# Mutating a nanobody against a stress-response A/B barrel protein

The target is a stress-response A/B barrel domain-containing protein from Pseudomonadota.

Target sequence: MIPNAKGADVSSISAAQRLNDELRAVGVERFTASDYKPGVVRHIVLFRYQDTVTAAQRQEITQRFLSLQKSQRNGARYIVSIDEGLQSSGEKADQGLQQGFLVTFRSEGDRNFYVGQPIVADPNFYDANHQAFKDFVGPLLARQGVLVFDYTVDQTASGA

Starting nanobody, numbered sequentially along the chain: QVQLQESGGGLVAAGGSLRLSCAASGNTSDILITGWYRQAPGKERELVASIFSFGKTHYADSVKGRFTISRDNAKNTVYLAMASLKPEDTAVYYCAAQLLGYYPGKFNSPSAYQYWGQGTQVTVSS

Folding the sequences together gives this model.
């Protein structure tokens, strides 16, 4: 940060641009390494399905998404957990999204490996099981029927 | 279960072309990656090319620009089109498949593949 490395201009660039800049700076092997930027990373995925999608199809989507937790790299599982559930807030602030998935990783590197495209294009450095799932589910989602929100946990408030 | 059967091998002169086929049967909708490997006498199996269920392809450096992998989903068949063949390409060529699920290692490692065909011989004469 030139004027003050404390992020005076960081808020003006997108997460995608920042991740592309990181990839260029450290290279794809480091960017996707399991020890790259350790910490709890939450990857939130919310779906709205096309009206023609049946209950059986939603069940298949759910089971395939959950099965991604078993995906391995270098002979070991790397995804901490995947939780799912249906939208049940009555606050009328869901934007029509119907089902949520929360994927948890131990590092930004594991998240970068899992997410893959569009940032990581080389299949040596992303989870092909996840890419196959995206191809399966994509045609079943409504237009603009996906929200993805990632954060690395900065602080946790807990008490009991 | 997936069964794989290679065909299309044979004897070809240097500079020639050959097309290998890998026909898959069984639970073929579960295939994540189909790969072509080759093994020359006294050498280890090495990856030649692979194709993912989502269409991405990968080639060993030694065959880039000369070999093309492709898939016909209607026939459950993966092809390896080999052009500009060299005597160094002489080997038994194996088709292998990895199913959806675990990666036990890198996708280009033979140990990542659960199913293997019996192989087809390619011999390139000088």

All structures and effects described here came from a prediction model rather than measurement, and real binding may differ.

## Mutant 1

Changing nanobody Lys56 to Tyr and Lys106 to Arg left the ranking about the same, so the starting design remained the template, the best design so far. In CDR2, Lys56 had packed against target Pro123 and hydrogen-bonded to the backbone of target Ala121. Tyrosine kept only the packing, suggesting that the bond was dispensable. Neither side chain at 106, in CDR3, made steady contact.

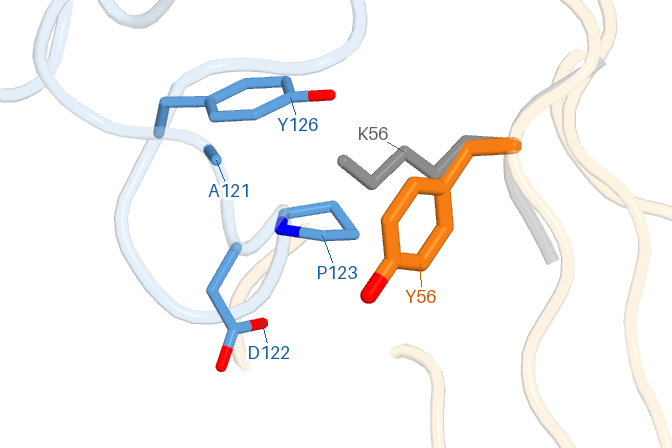
Lys56 to Tyr near target Ala121 and Pro123, with the old side chain gray, the new one orange and target residues blue. These views use one predicted model apiece and draw its polar contacts as dashes; the text counts only contacts that most of the models share.

## Mutant 2

With nanobody Phe52 to Gly, Phe54 to Ile and Tyr102 to Trp, the modelled interaction became far weaker. Both CDR2 rings had rested on the target: Phe52 on Pro123 and Ala128, and Phe54 on Tyr126, Ala128, Gln131 and Ala132. Tyr102, in CDR3, had no steady partner. The mutant could not be placed reliably, plausibly because it had lost so much nonpolar surface.

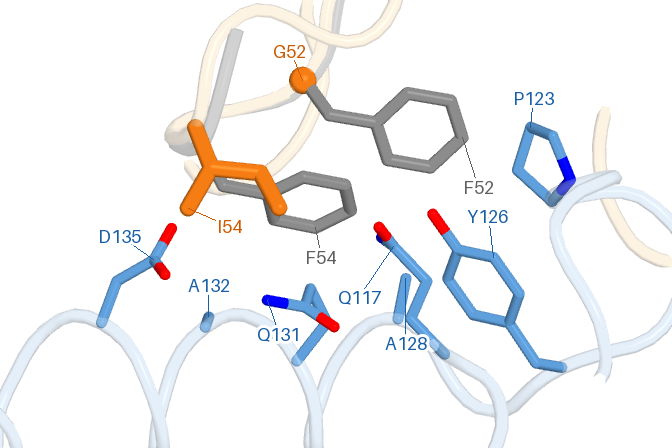
Phe54 to Ile and Phe52 to Gly, overlaid on the template pose near target Pro123, Tyr126 and Ala128.

## Mutant 3

Nanobody Leu32 to Asn with Gly101 to Arg ranked far lower. Leu32, in CDR1, had lain against target Ala128 and Asn129, while Gly101, in CDR3, had hydrogen-bonded to that asparagine through its backbone. Polar side chains may have suited this patch poorly, but the uncertain pose left the cause open.

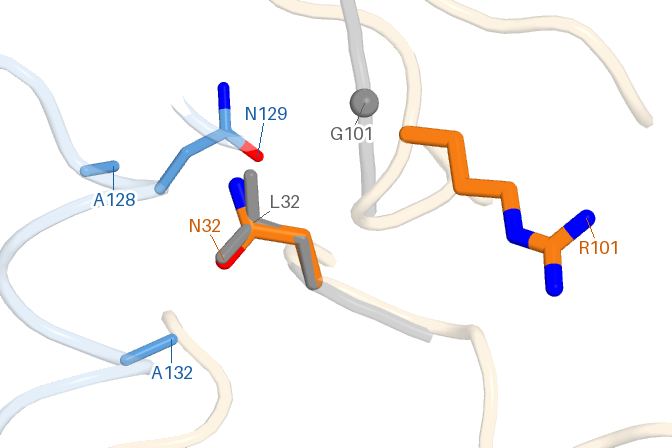
Gly101 to Arg and Leu32 to Asn, overlaid on the template pose near target Ala128 and Asn129.

## Mutant 4

The predicted effect of nanobody Phe54 to Asp and Tyr102 to Trp was strongly negative, and no dependable complex emerged. Aspartate put a small, charged group where a ring had covered target Tyr126 and the helix bearing Ala128 and Ala132. That was a likely cause, although the tryptophan, shared with mutant 2, could also have contributed.

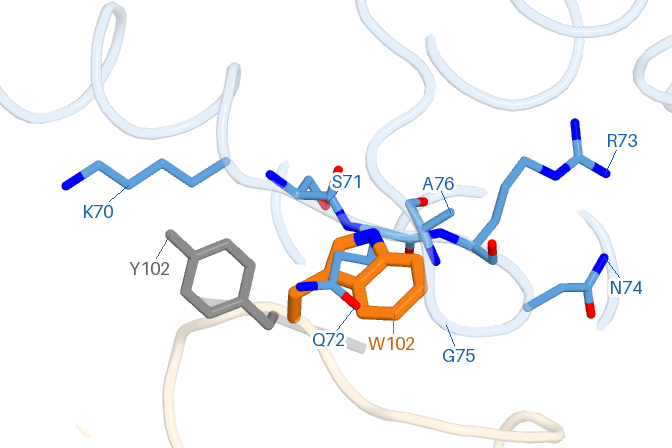
Tyr102 to Trp, overlaid on the template pose near target residues Lys70 through Ala76.

## Mutant 5

Mutating nanobody Tyr102 to Arg and Gly105 to Arg made the modelled interaction much weaker. Neither CDR3 residue had touched the target consistently, so lost contacts did not explain the unresolved pose. Glycine allows unusual backbone angles, and replacing it may have disturbed the loop.

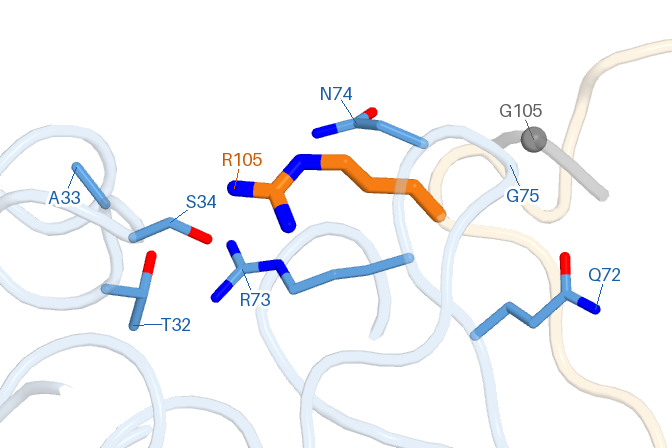
Gly105 to Arg, overlaid on the template pose near target Gln72, Arg73 and Asn74.

## Mutant 6

Nanobody Phe52 to Lys and Tyr103 to Ile together had a large negative predicted effect. Both original rings had packed on target Ala128, with Phe52 also reaching Pro123. The mutant's placement was uncertain, but a charged lysine seemed a poor match for these nonpolar partners.

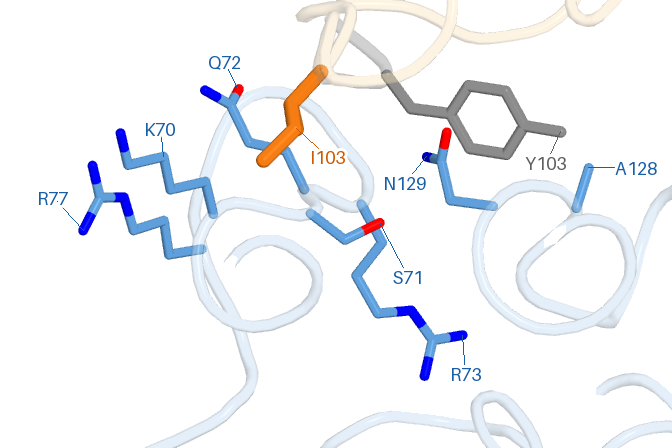
Tyr103 to Ile, overlaid on the template pose near target Gln72, Ala128 and Asn129.

## Mutant 7

The mutant carrying nanobody Ser53 to Leu and Gly105 to Leu ranked far below the template. Ser53, in CDR2, had only grazed target Ala132, and Gly105 had no lasting contact. No reliable pose was found, perhaps because the added bulk reshaped one of the loops.

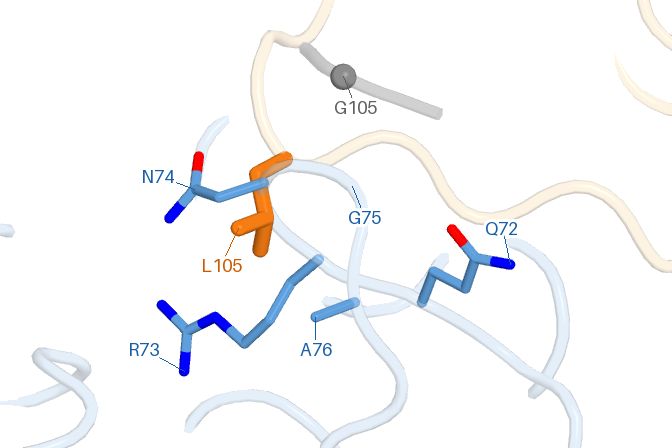
Gly105 to Leu, overlaid on the template pose near target Gln72, Asn74 and Gly75.

## Mutant 8

After nanobody Phe52 to Leu and Tyr103 to Arg, the modelled interaction was far weaker, with no trustworthy pose. Leucine preserved hydrophobicity but lacked the flat face that had met target Pro123 and Ala128. Arginine brought charge to another position beside Ala128, so either mutation could have been responsible.

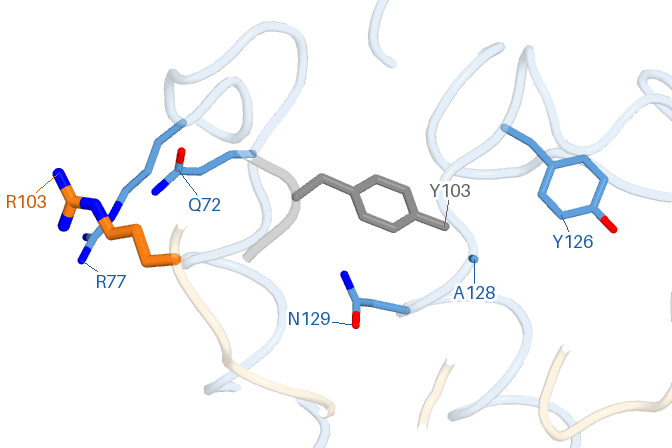
Tyr103 to Arg, overlaid on the template pose near target Gln72, Arg77 and Ala128.

## Mutant 9

Combining nanobody Leu32 to Phe with Phe52 to Leu lowered the ranking sharply. The swap preserved overall composition around target Ala128, which both residues had contacted, yet the complex could not be modelled confidently. Shape therefore appeared to matter as well as hydrophobicity. The starting design was still the template.

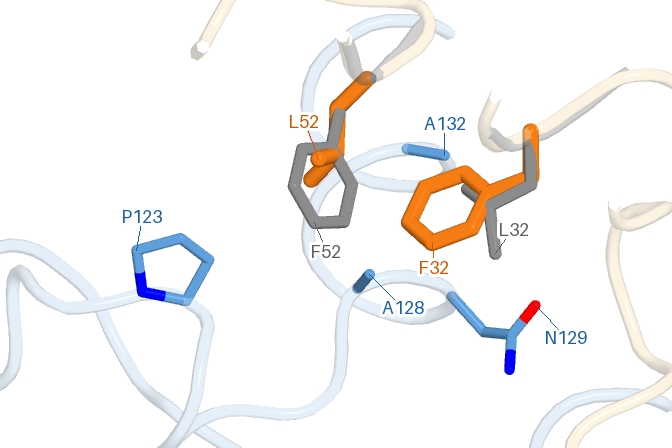
Leu32 to Phe and Phe52 to Leu, overlaid on the template pose near target Pro123, Ala128 and Asn129.

## Mutant 10

Nanobody Gly101 to Phe with Pro104 to Arg made the modelled interaction stronger, and this mutant became the template. Phe101 kept the backbone hydrogen bond to target Asn129 and added packing against Ser67, Leu68, Lys70 and Asn129. Arg104 rested against target Gln72, which proline had only brushed. The ring probably helped by covering surface that glycine left bare, though the mutations were not tested separately.

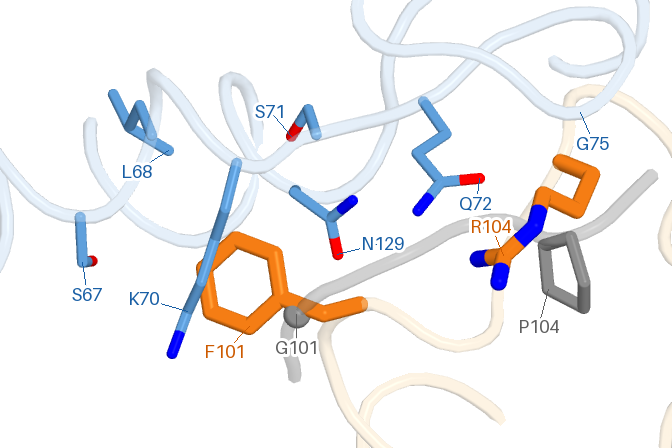
Gly101 to Phe and Pro104 to Arg near target Ser67, Leu68, Lys70, Gln72 and Asn129.

## Mutant 11

Nanobody Ser53 to Phe, Phe101 to His and Tyr103 to Phe gave a strongly negative predicted effect. Ser53 and Tyr103 had made only glancing contacts in this template, whereas Phe101 had packed against the target helix carrying Leu68. Smaller, more polar histidine may have fitted there poorly, or a ring at 53 may have crowded CDR2. The pose was too uncertain to tell.

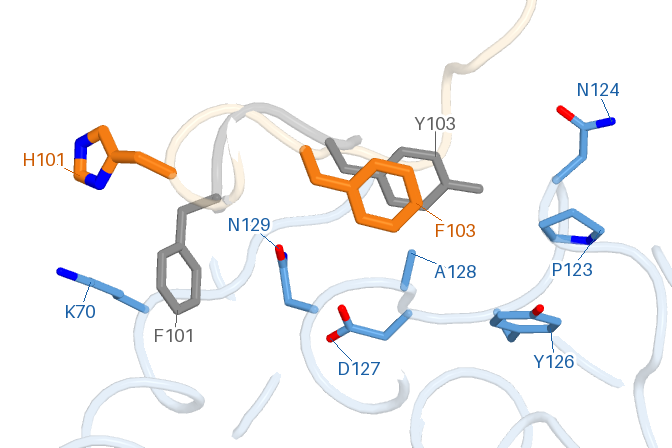
Phe101 to His and Tyr103 to Phe, overlaid on the template pose near target Lys70, Ala128 and Asn129.

## Mutant 12

With nanobody Lys56 to Ser, Phe101 to Thr and Gly105 to Thr, the design ranked much lower and had no convincing pose. Serine was probably too short to reach target Ala121 and Pro123, and threonine too small to replace the ring against Leu68. The glycine at 105, which had skimmed target Asn124, was also lost.

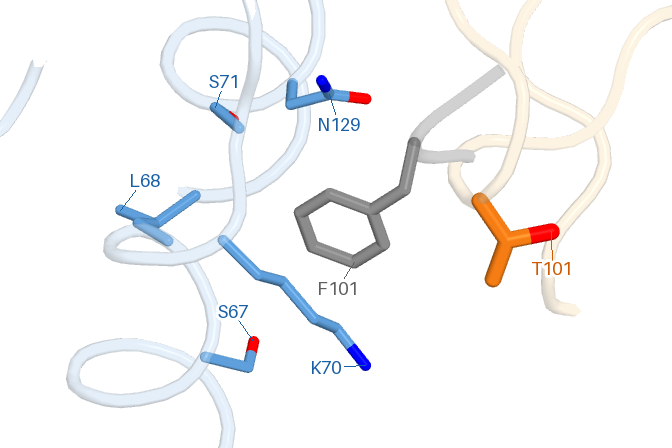
Phe101 to Thr, overlaid on the template pose near target Ser67, Leu68, Lys70 and Asn129.

## Mutant 13

The predicted effect of nanobody Lys56 to Tyr, Gln98 to Thr and Lys106 to Arg was positive, making this the new template. Tyr56 again kept the packing on target Pro123 and gave up the bond to Ala121. The backbone of Arg106 hydrogen-bonded to target Asn124, which lysine had scarcely reached, and Arg104 gained a hydrogen bond to target Gln72.

Position 98, in CDR3, made no steady contact before or after. Since the other two mutations had been neutral in mutant 1, the gain may have depended on Thr98 or on the loop inherited from mutant 10.

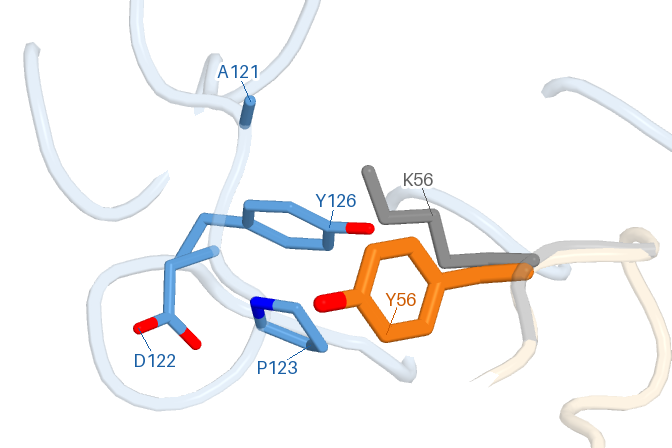
Lys56 to Tyr near target Ala121, Pro123 and Tyr126.

## Mutant 14

Nanobody Phe54 to Trp plus Tyr56 to Thr weakened the modelled interaction. Tryptophan packed on the same target residues as phenylalanine, by now including Asp135, so its extra size brought no new partners. Threonine lost the packing on target Pro123 and only grazed Gln117, which seemed the likelier source of the decline.

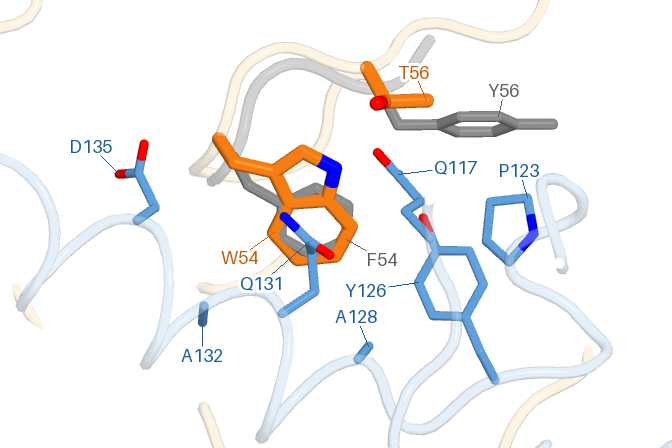
Phe54 to Trp and Tyr56 to Thr near target Gln117, Pro123, Tyr126 and Asp135.

## Mutant 15

Reverting nanobody Phe101 to Gly, Arg104 to Pro and Arg106 to Lys dropped the design far down the ranking. Gly101 retained the backbone bond to target Asn129 but lost the ring's packing, which had extended to Ser71. The hydrogen bonds from positions 104 and 106 to target Gln72 and Asn124 disappeared, as did the contact of Phe54 with target Asp135. Tyr56 and Thr98 evidently could not sustain the gains without these CDR3 residues.

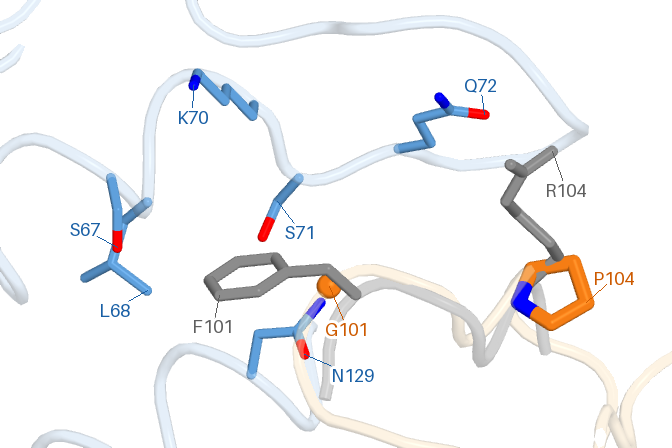
Phe101 to Gly and Arg104 to Pro near target Leu68, Lys70, Gln72 and Asn129.

## Mutant 16

The modelled interaction became far weaker with nanobody Phe101 to Ala and Tyr103 to Gly. Ala101 made only faint contact with target Asn129, and Gly103 no longer packed on Ala128. Arg104 lost target Gln72, while Arg106 traded its bond to Asn124 for packing on Phe125. Removing both rings apparently stripped away contact surface and let the loop shift.

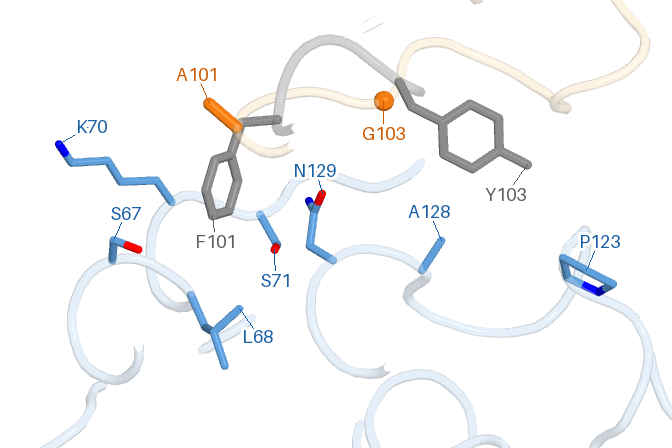
Phe101 to Ala and Tyr103 to Gly near target Leu68, Lys70, Ala128 and Asn129.

## Mutant 17

Nanobody Tyr56 to Lys with Leu100 to Lys ranked lower, leaving mutant 13 as the template. Lys56 regained its bond to target Ala121 and still packed on Pro123. In CDR3, Leu100 had lightly touched target Asn129 and Ala132, whereas Lys100 sat close to the like charge of target Arg64. Repulsion there was the more plausible explanation.

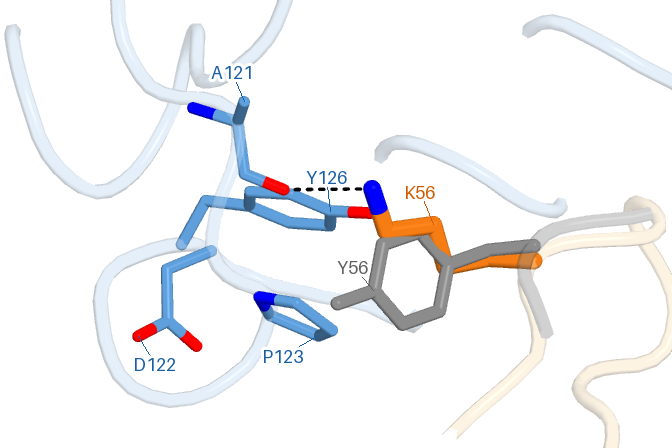
Tyr56 to Lys near target Ala121, Asp122 and Pro123.

## Mutant 18

Nanobody Tyr102 to Lys and Tyr103 to Val strengthened the modelled interaction, and both were kept. Neither new side chain contacted the target steadily, and the packing of Tyr103 on target Ala128 was lost. Arg104 also let go of target Gln72, while Arg106 packed on Asn124 instead of hydrogen-bonding to it. These contacts did not explain the gain, but they suggested that Tyr103 and the Gln72 contact had been dispensable.

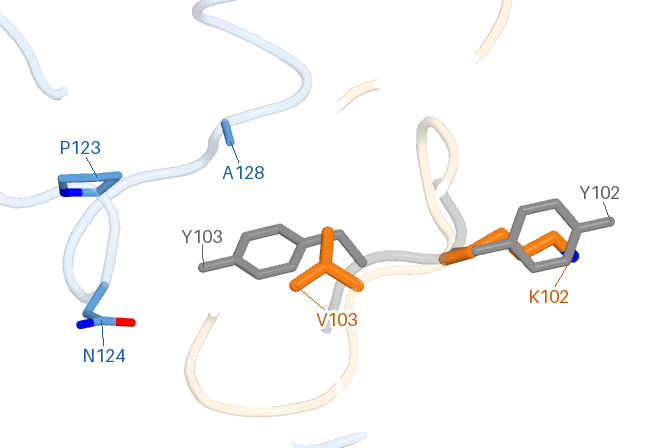
Tyr103 to Val and Tyr102 to Lys near target Pro123, Asn124 and Ala128.

## What the predictions favored

Mutant 18 was the best design overall, ranking far above the start with a confidently predicted interface. It carried Tyr56, Thr98, Phe101, Lys102, Val103, Arg104 and Arg106.

Final nanobody: QVQLQESGGGLVAAGGSLRLSCAASGNTSDILITGWYRQAPGKERELVASIFSFGYTHYADSVKGRFTISRDNAKNTVYLAMASLKPEDTAVYYCAATLLFKVRGRFNSPSAYQYWGQGTQVTVSS

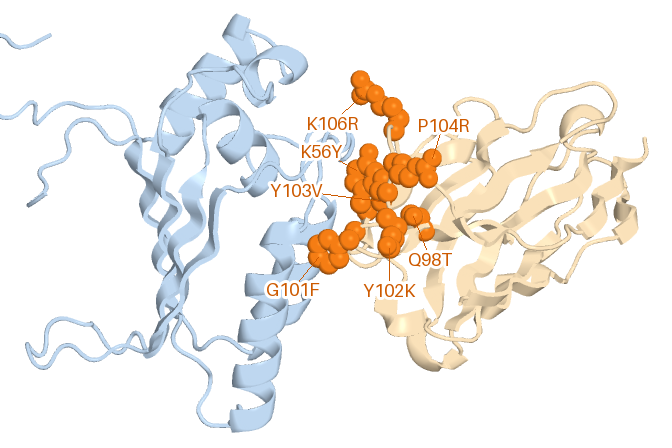
The final complex, with the target pale blue, the nanobody pale orange and side chains that differ from the start as orange spheres.

The predictions favored nonpolar, mostly aromatic side chains over target Pro123 and the helix around Ala128. Nanobody Leu32 met Ala128, Phe52 bridged Pro123 and Ala128, and Phe54 covered the stretch from Tyr126 to Asp135. At nanobody position 56, either tyrosine or lysine was long enough to pack on target Pro123.

In CDR3, the favored arrangement had Phe101 against target Ser67, Leu68, Lys70 and Ser71, with its backbone bonded to Asn129. Nanobody Arg106 and Phe107 packed on target Asn124, and Phe107 added a backbone bond there and contact with Pro123. Positions 102 and 103 did not need rings.

The changes to avoid, each seen only alongside other mutations, were loss of the rings at nanobody positions 52, 54 and 101, short side chains at 56, bulk at 53, replacement of Leu32 or Gly105, and a positive charge at 100 near target Arg64.